# Fitting a minibinder to a Streptomyces phosphopantetheinyl transferase

The target is a Streptomyces protein of the 4'-phosphopantetheinyl transferase superfamily: MTGAPLAVPVEVPGPDAPWERVLEDMARSGTAVAHARWTGWLPRDLDSPRLRASLGPHDWRRHGAMTNPAARARFVATRLLTRYAAAAVLRVSPEEVDLAYRPGGRPYLRGCDQVEVALTHTGDVAAVALSRRGRIGVDMEPLVRRMSYEGLRRLLCTSAERDTIGAMPEPERSDALLRLWTLKEAYTKAMGQGMRMGFTGFGFDQRSGDLVSRDGTPLSPGEWSFAAYPIQGTHLLSVAGHTAGWETSSDTAAGSMLDSGFLDEVTRALLEVIE

The starting design is a 70-residue minibinder: GMTKAEKVKAVRDQLGLLLYDLRQEHIIMVDDNKGDWSDAEVQESYDFYLAKAAAMRFIADSIIEKIENS

Here is the predicted structure of the unmutated complex.
């Protein structure tokens, strides 16, 4: 059994776009998800005093220290999207948002413990989730990403998931793995990336979508909501939201902090220069 | 196309840029947050940095080994 439904993602393509649908979702369900092609969030002038005010001191210093121009542009755009979304929900200006970071780099709203924020970006798309009802996590991958069952089954799947997904024909098997991957990433991000069990220590029932233990019994029934959405026509966005208040595990260790999304990003960056 | 030697150099140069950016991120993160973080949280941030750096080096070494054995 899953918790209360999560809000359907809303496209907010740039800073002049309205926030009304996001605010309606927050009022109705306590969660909201905004997404965009992040180029729509790029300012014209990356050195202006207005940008400095909008990013705040930490993100301004980071922007100034980045050596890769494309990564720098993406960083600016995604932080503006995040600040504007938070500002809308909090009914303040973006300059009043104090965006800070946990030791592992996950953003949070300093001075505001009643709203959780999560950010993900892959390629040219970014998404931000906000929650007044507990922890929230997001993860996103291109819909066309091919997932190797043989390469991932022992890392990603419980035995029950291998039984169900392994029996699927391609391309359905690859699609199921992509959904499973992004859901597990979203969940572990919401948990604070301190999973005591790896991705094979919990699972999702392929028919119901419910969070289950490795033996298939319901895990934390009613405490978590999950959804996966195609967005922008190009990406799968998975969202995990906690609904039982603010109590979550903080069991974080250095070894458990290296999620597969980070490893994939590094691999892609290194291979890019020889292709 | 690139020679094996050129590919190895390109991977090592890119690794250097990734490690540099990671180090700058870590320095800024600690400087900005250490007033709010406990000593344990400062150590946790450093452990994240070390783990990420080690992973970057391992992946780069694996790619280089594959280039050299191709």
């Amino acid at each position: 059994m899953t918790g209360a439904p999560l809000a359907v993602p809303v496209e907010v393509p740039g800073p002049d776009a309205p926030w009304e649908r996001v605010l309606e979702d927050m009022a109705r369900s306590g969660t909201a998800v905004a997404h965009a092609r992040w180029t729509g969030w790029l300012p014209r002038d990356l050195d202006s005093p207005r940008l400095r005010a909008s990013l705040g001191p930490h993100d301004w210093r980071r922007h100034g220290a980045m050596t890769n121009p494309a990564a720098r542009a993406r960083f600016v755009a995604t932080r503006l999207l995040t600040r504007y979304a938070a500002a809308a929900v909090l009914r303040v200006s973006p300059e009043e948002v104090d965006l800070a970071y946990r030791p592992g780099g996950r953003p949070y709203l300093r001075g505001c413990d009643q709203v959780e924020v999560a950010l993900t970006h892959t390629g040219d798309v970014a998404a931000v989730a906000l929650s007044r009802r507990g922890r929230i996590g997001v993860d996103m991958e291109p819909l066309v990403r091919r997932m190797s069952y043989e390469g991932l089954r022992r890392l990603l799947c419980t035995s029950a998931e291998r039984d169900t997904i392994g029996a699927m024909p391609e391309p359905e098997r690859s699609d199921a793995l992509l959904r499973l991957w992004t859901l597990k990433e979203a969940y572990t991000k919401a948990m604070g990336q301190g999973m005591r069990m790896g991705f094979t220590g919990f699972g999702f029932d392929q028919r119901s979508g419910d969070l289950v233990s490795r033996d298939g019994t319901p895990l934390s029934p009613g405490e978590w909501s999950f959804a996966a959405y195609p967005i922008q026509g190009t990406h799968l966005l998975s969202v995990a939201g906690h609904t039982a208040g603010w109590e979550t595990s903080s069991d974080t260790a250095a070894g458990s902090m290296l999620d597969s999304g980070f490893l994939d990003e590094v691999t892609r960056a290194l291979l890019e220069v020889i292709e | 196309g690139m020679t094996k030697a050129e590919k190895v150099k390109a991977v090592r140069d890119q690794l250097g840029l990734l490690l540099y950016d990671l180090r700058q991120e870590h320095i800024i993160m600690v400087d900005d947050n250490k007033g709010d973080w406990s000593d344990a949280e400062v150590q946790e941030s450093y452990d994240f940095y070390l783990a990420k750096a080690a992973a970057m080096r391992f992946i780069a070494d694996s790619i280089i080994e594959k280039i050299e054995n191709s």

Two binder helices and their connecting loop cover three parts of the target. One is a largely hydrophobic helix running from Phe262 to Ile274. Another is a helix bearing His58, Arg61 and Arg62, followed by a loop around Thr67. The third includes Tyr101, Pro103 and Arg110.

All structures and outcomes here are computed, and none has been confirmed by experiment. Each trial makes substitutions in the working design, meaning the best binder so far, and is compared with it.

## Around the target's Pro103, Ala269 and Arg110

Where does a variant with glutamate 41 to aspartate and serine 45 to alanine stand against the starting design? Ahead of it in predicted binding. Both positions, on the binder's second helix, touch the target's Pro103 before and after, while binder Ala51 loses contact with target Leu258. Alanine favors helices and may suit the nonpolar proline ring, but neither substitution is tested alone. Both enter the working design.

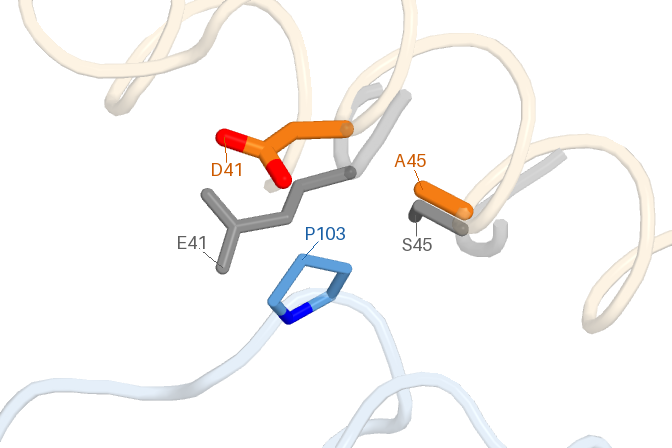
Glutamate 41 to aspartate and serine 45 to alanine beside Pro103, with old side chains gray, new ones orange and target residues blue. Here and below, any dashes link polar atoms that lie close in one sampled model; some don't hold up in repeat predictions, and the text doesn't count them.

Which way does binding move with glutamine 14 to tryptophan and methionine 29 to glutamine? Sharply downward, by prediction. On the binder's first helix, Gln14 hydrogen-bonds to the backbone of target Ala269 and rests against Leu270 and Val273, while Met29 only grazes the target around Tyr101. The variant cannot be placed reliably, so its contacts are unknown. Tryptophan may fit poorly, but either change could be responsible. Neither is kept.

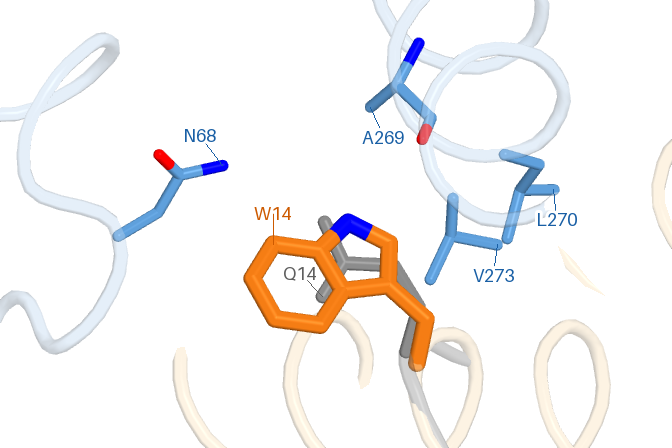
Glutamine 14 to tryptophan near the target's Asn68, Ala269, Leu270 and Val273.

Is aspartate 36 to lysine, together with aspartate 47 to glutamine, a gain, a loss or neutral? A predicted gain. In the binder's loop, Asp36 only brushes the target's Arg110, whereas lysine lies against it, bringing two positive charges close. Binder Trp37 picks up a contact with target Arg102, and position 47 makes no lasting contact in either form. These contacts do not readily explain the improvement. Both substitutions carry forward.

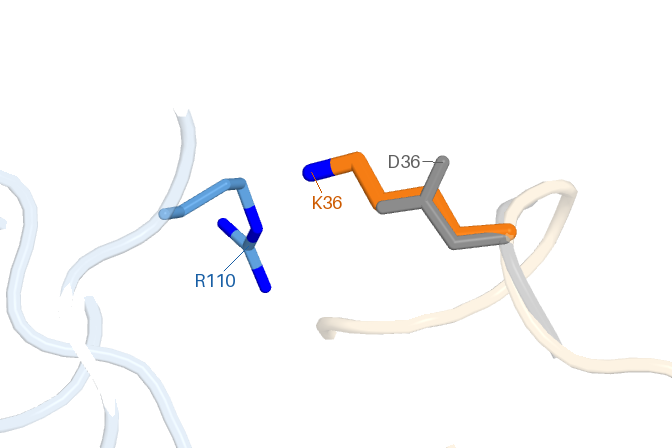
Aspartate 36 to lysine beside the target's Arg110.

Does phenylalanine 48 to tyrosine make the binder less sticky? No, it is modelled as about equally sticky. This second-helix ring keeps its contact with the target's Gly104 and trades Thr252 and Ala253 for Ser256 and Met257, while binder Met29 gains a contact with target His58. There seems to be room for the hydroxyl, but no reward for it. Phenylalanine stays.

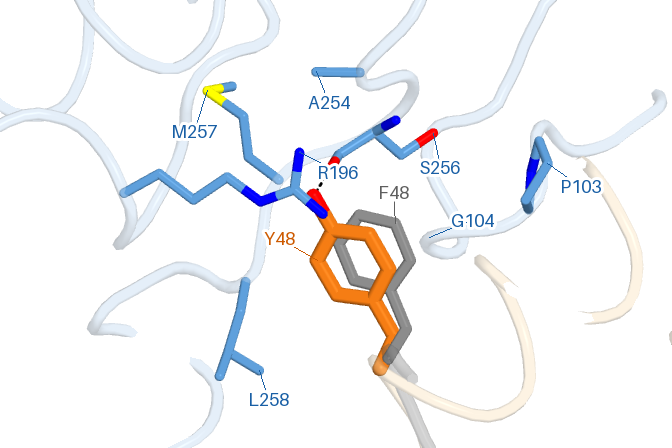
Phenylalanine 48 to tyrosine near the target's Pro103, Gly104, Ser256 and Met257.

Would glutamine 14 to tyrosine hurt the binder's grip? Yes, it is expected to weaken it. Tyrosine still touches the target's Ala269, Leu270 and Val273, but hydrogen-bonds to Asn68 instead of the Ala269 backbone. The binder's Ala10, Val11 and Leu18 each lose a contact with the same target helix, suggesting that the ring disturbs the fit of its neighbors. Glutamine remains.

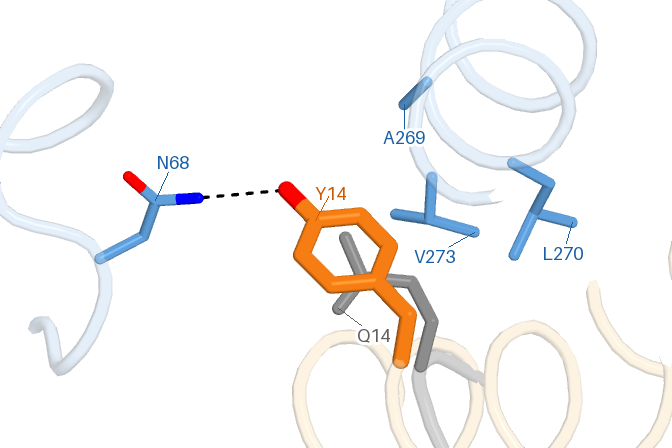
Glutamine 14 to tyrosine among the target's Asn68, Ala269, Leu270 and Val273.

## The target's His58 to Thr67 stretch and the nearby Pro103 loop

How would isoleucine 28 to tyrosine change the interaction? It would greatly weaken it, according to the prediction. Ile28, on the binder's first helix, lies against the target's Arg61 and Arg62. Tyrosine keeps Arg61 but exchanges Arg62 for Ala65. Farther away, binder Asp21 stops packing against target Thr67, and binder Glu44 against target Thr252. The long ring may shift the whole binder, and it is not adopted.

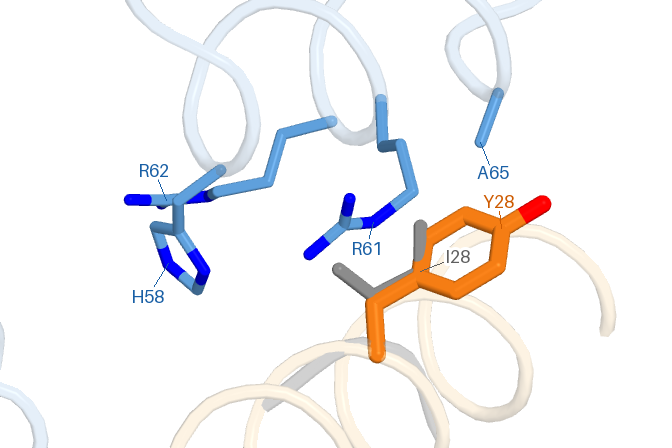
Isoleucine 28 to tyrosine beside the target's His58, Arg61, Arg62 and Ala65.

Where do glutamate 44 to leucine and alanine 45 to phenylalanine leave the binder relative to the working design? Far behind in predicted binding. The binder's Glu44 touches and hydrogen-bonds to the target's Thr252, whereas leucine cannot make that bond and hardly reaches the surface. Phenylalanine meets target Pro103, as alanine does, with much more bulk. Lost bonding, crowding or both could account for the drop. The pair is discarded.

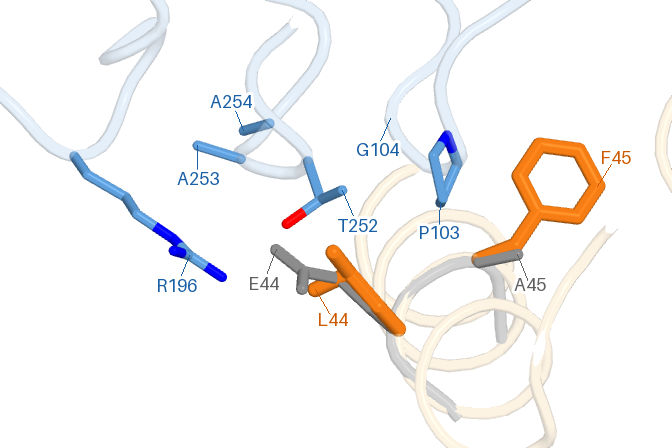
Glutamate 44 to leucine and alanine 45 to phenylalanine near the target's Pro103, Thr252 and Ala253.

In which direction does aspartate 32 to glutamate move binding? Hardly at all; the prediction stays roughly flat. At this first-helix position, either acid touches the target's His58 and forms a salt bridge with Arg61. The longer glutamate loses a hydrogen bond to His58, apparently at little cost. The working design keeps aspartate.

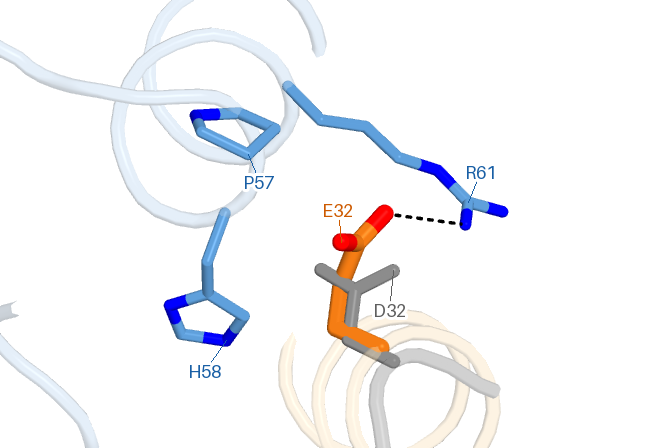
Aspartate 32 to glutamate beside the target's His58 and Arg61.

Does aspartate 21 to tyrosine count as a gain, a loss or neutral? A large predicted loss. Midway along the binder's first helix, Asp21 hydrogen-bonds to both the side chain and backbone of the target's Thr67. Tyrosine touches Ala65 and still bonds to Thr67, but gives up the backbone bond. Binder Tyr20, Glu25 and Met29 also lose packing against target Thr67, Arg62 and Tyr101, respectively. A short polar group probably lets the helix sit closer, and aspartate stays.

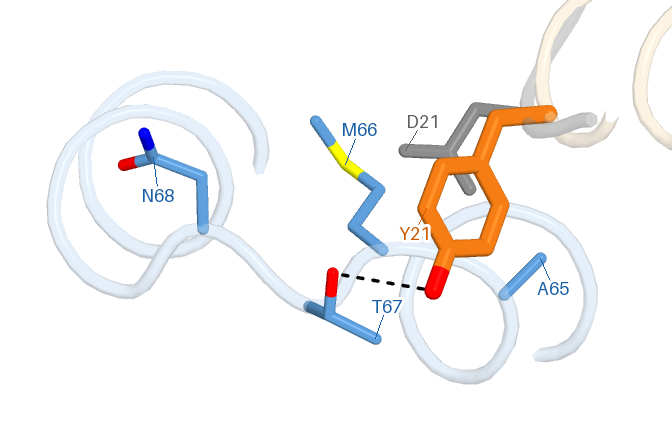
Aspartate 21 to tyrosine at the target's loop around Met66, Thr67 and Asn68.

With methionine 29 to leucine, does the binder become less sticky? No, it is predicted to become stickier. Both side chains rest against the target's Tyr101, and the improvement comes even though binder Asp32 loses its salt bridge with target Arg61. The contacts offer no clear reason, though leucine is less flexible and may settle against the ring more readily. It joins the working design.

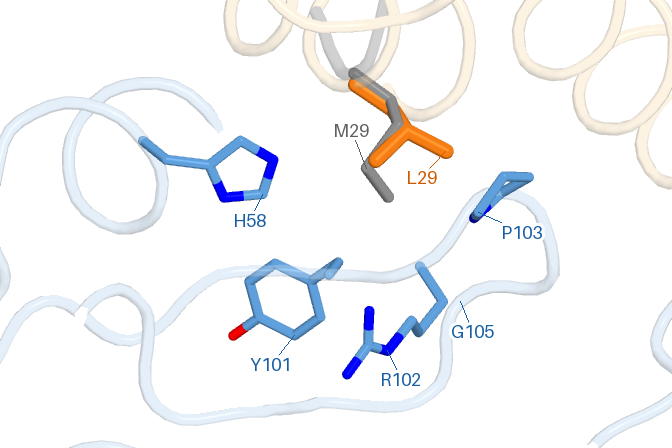
Methionine 29 to leucine near the target's His58, Tyr101 and Pro103.

## Along the target's hydrophobic helix, Arg62 and Gly104

Would glutamine 14 to leucine with leucine 29 to phenylalanine hurt the grip? Yes, modelled binding weakens severely. Leu14 touches the target's Ala269, Leu270 and Val273 but has no side-chain hydrogen bond to offer. Phe29 reaches target His58 and Pro103 as well as Tyr101. Elsewhere in the binder, Met2 meets target Ile274 and Asp32 regains its salt bridge, while Val11, Leu18 and Tyr20 lose contacts. The first helix may be sitting differently, though the blame cannot be divided. Both substitutions are dropped.

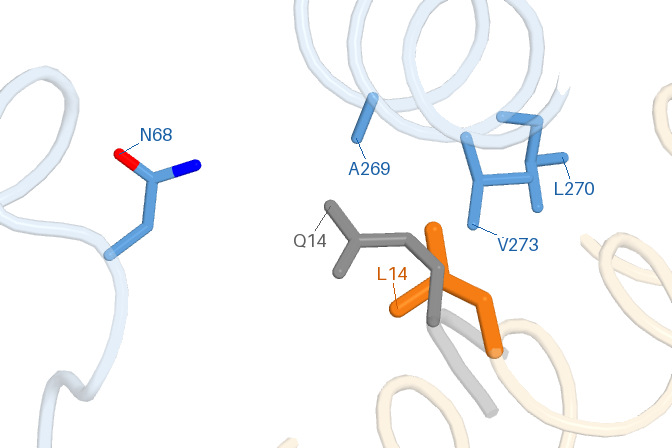
Glutamine 14 to leucine beside the target's Ala269, Leu270 and Val273.

What would alanine 55 to glycine and isoleucine 59 to tyrosine do to the interaction? They are predicted to weaken it greatly. Ile59, on the binder's second helix, nestles among the target's Leu263, Val266, Thr267 and Leu270, of which tyrosine retains only Leu263. Position 55 makes only glancing contact either way, but glycine tends to loosen helices. Poor fit and a less stable helix may both contribute. Neither change is retained.

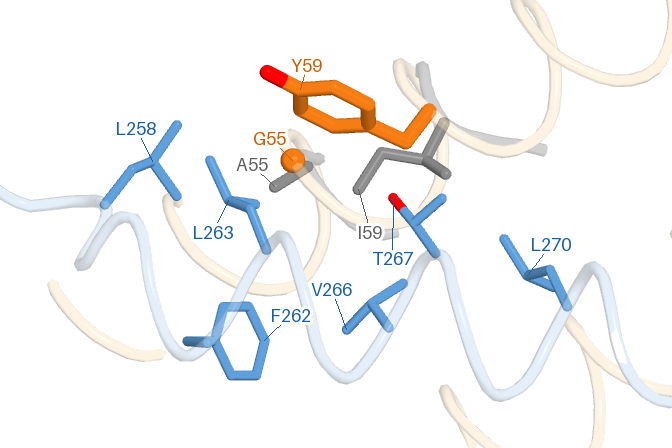
Isoleucine 59 to tyrosine and alanine 55 to glycine facing the target's Leu258, Leu263, Val266 and Leu270.

Where does the glutamate 25 to alanine variant stand against the working design? Ahead, in computed binding. This first-helix position loses its salt bridge with the target's Arg62 but still touches that residue. The contacts alone do not explain the gain; perhaps an exposed salt bridge is worth less here than a small side chain that favors the helix. Alanine carries forward.

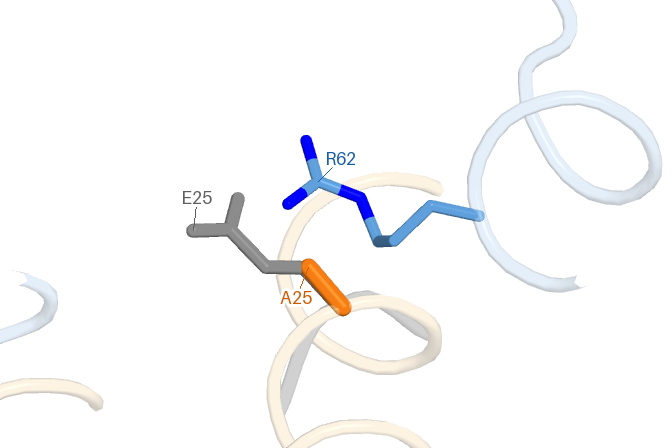
Glutamate 25 to alanine beside the target's Arg62.

Which way does binding go with alanine 45 to phenylalanine and phenylalanine 48 to glutamine? Steeply downward in the prediction. The binder's Phe48 covers the target's Pro103 and Gly104, whereas glutamine only skims residues from Ala253 to Met257. Position 45 moves from target Pro103 to Gly104, and binder Asp21, Asn33 and Glu44 lose contacts. The new ring does not appear to replace the old one, although phenylalanine at 45 is never tested alone. The working design is unchanged.

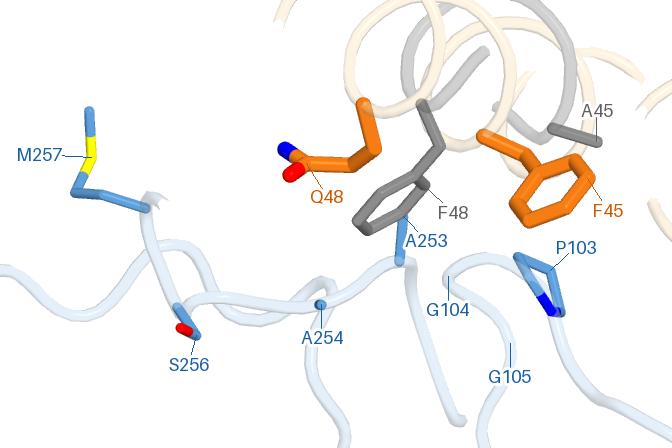
Phenylalanine 48 to glutamine and alanine 45 to phenylalanine near the target's Pro103, Gly104, Ala253 and Met257.

Is isoleucine 59 to serine a gain, a loss or neutral? A heavy predicted loss. The variant has no dependable modelled position on the target, so its contacts cannot be read. A small polar serine would presumably leave the hydrophobic patch around the target's Leu263, Val266 and Leu270 unfilled. Taken with the tyrosine pair, this suggests that both shape and nonpolar character matter. Isoleucine stays.

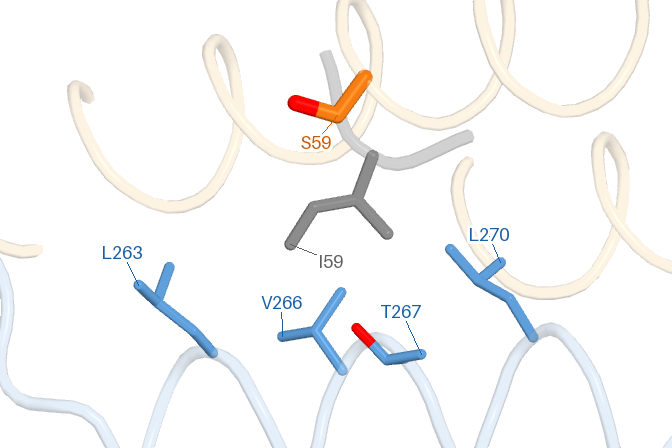
Isoleucine 59 to serine, overlaid on the working design's pose, near the target's Leu263, Val266, Thr267 and Leu270.

Does lysine 7 to leucine make the binder less sticky? Yes, much less, by prediction. Near the start of the binder's first helix, either residue touches the target's Ile274. Binder Val11 loses its own contact with Ile274, while binder Ala60 gains one with target Leu270. Branched leucine may disturb packing that flexible lysine allows, but these small shifts hardly explain so large a drop. Lysine is kept.

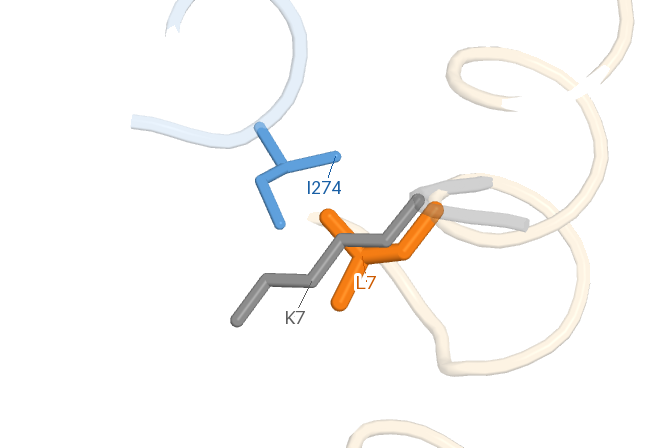
Lysine 7 to leucine beside the target's Ile274.

Would valine 11 to leucine with glutamine 14 to phenylalanine hurt the grip? Yes, it is expected to weaken it drastically. In the working design, Val11 touches the target's Ile274 and Gln14 bonds to the backbone of target Ala269. No trustworthy arrangement emerges for the variant. Both replacements add bulk on one face of the helix, and phenylalanine cannot supply that bond, but their effects are not separated. Neither is adopted.

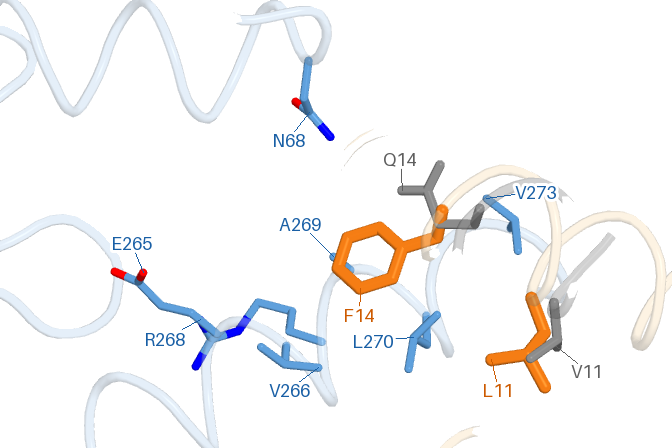
Glutamine 14 to phenylalanine and valine 11 to leucine, overlaid on the working design's pose, near the target's Ala269, Leu270 and Val273.

## What this target wants from a binder

The best design overall carries Ala25, Leu29, Lys36, Asp41, Ala45 and Gln47. Its predicted binding is far better than that of the starting design, and its interface is modelled with confidence.

Its sequence is: GMTKAEKVKAVRDQLGLLLYDLRQAHIILVDDNKGKWSDADVQEAYQFYLAKAAAMRFIADSIIEKIENS

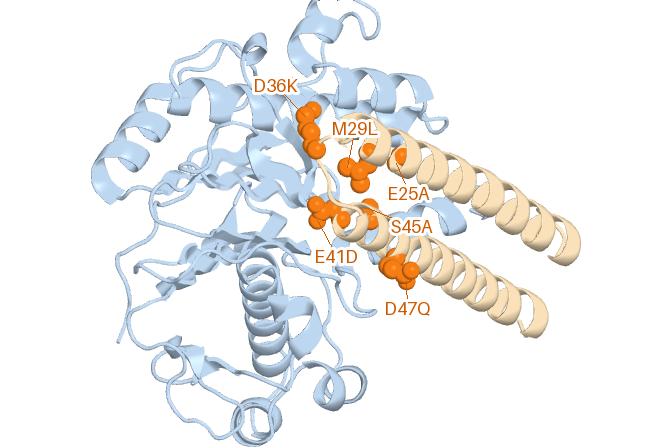
The whole final complex, with the target pale blue, the binder pale orange and side chains that differ from the start as orange spheres.

Along the target's hydrophobic helix, the predictions favor a branched, nonpolar isoleucine at binder position 59 and lysine over leucine at 7. The binder's Val11, Leu18, Met56, Ile63 and Ile67 also line this surface, though none is varied alone. They favor two polar anchors in the binder as well: Gln14 for the backbone of target Ala269, and Asp21 for target Thr67. Every variant that replaces either fares worse.

Facing the target's Arg61, Arg62 and Tyr101, the predictions favor compact nonpolar residues in the binder: Ala25, Ile28 and Leu29. Either acid serves at 32. Beside the target's Pro103 and Gly104, they favor an aromatic ring at binder position 48 and, on the evidence of paired changes only, a small residue at 45 and glutamate at 44.

The main thing to avoid is a new aromatic ring at binder position 14, 21 or 28, and possibly at 29, 45 or 59, where rings are tried only in pairs. Charge pairing is an unreliable guide here, since predicted binding improves when the salt bridge to the target's Arg62 is removed.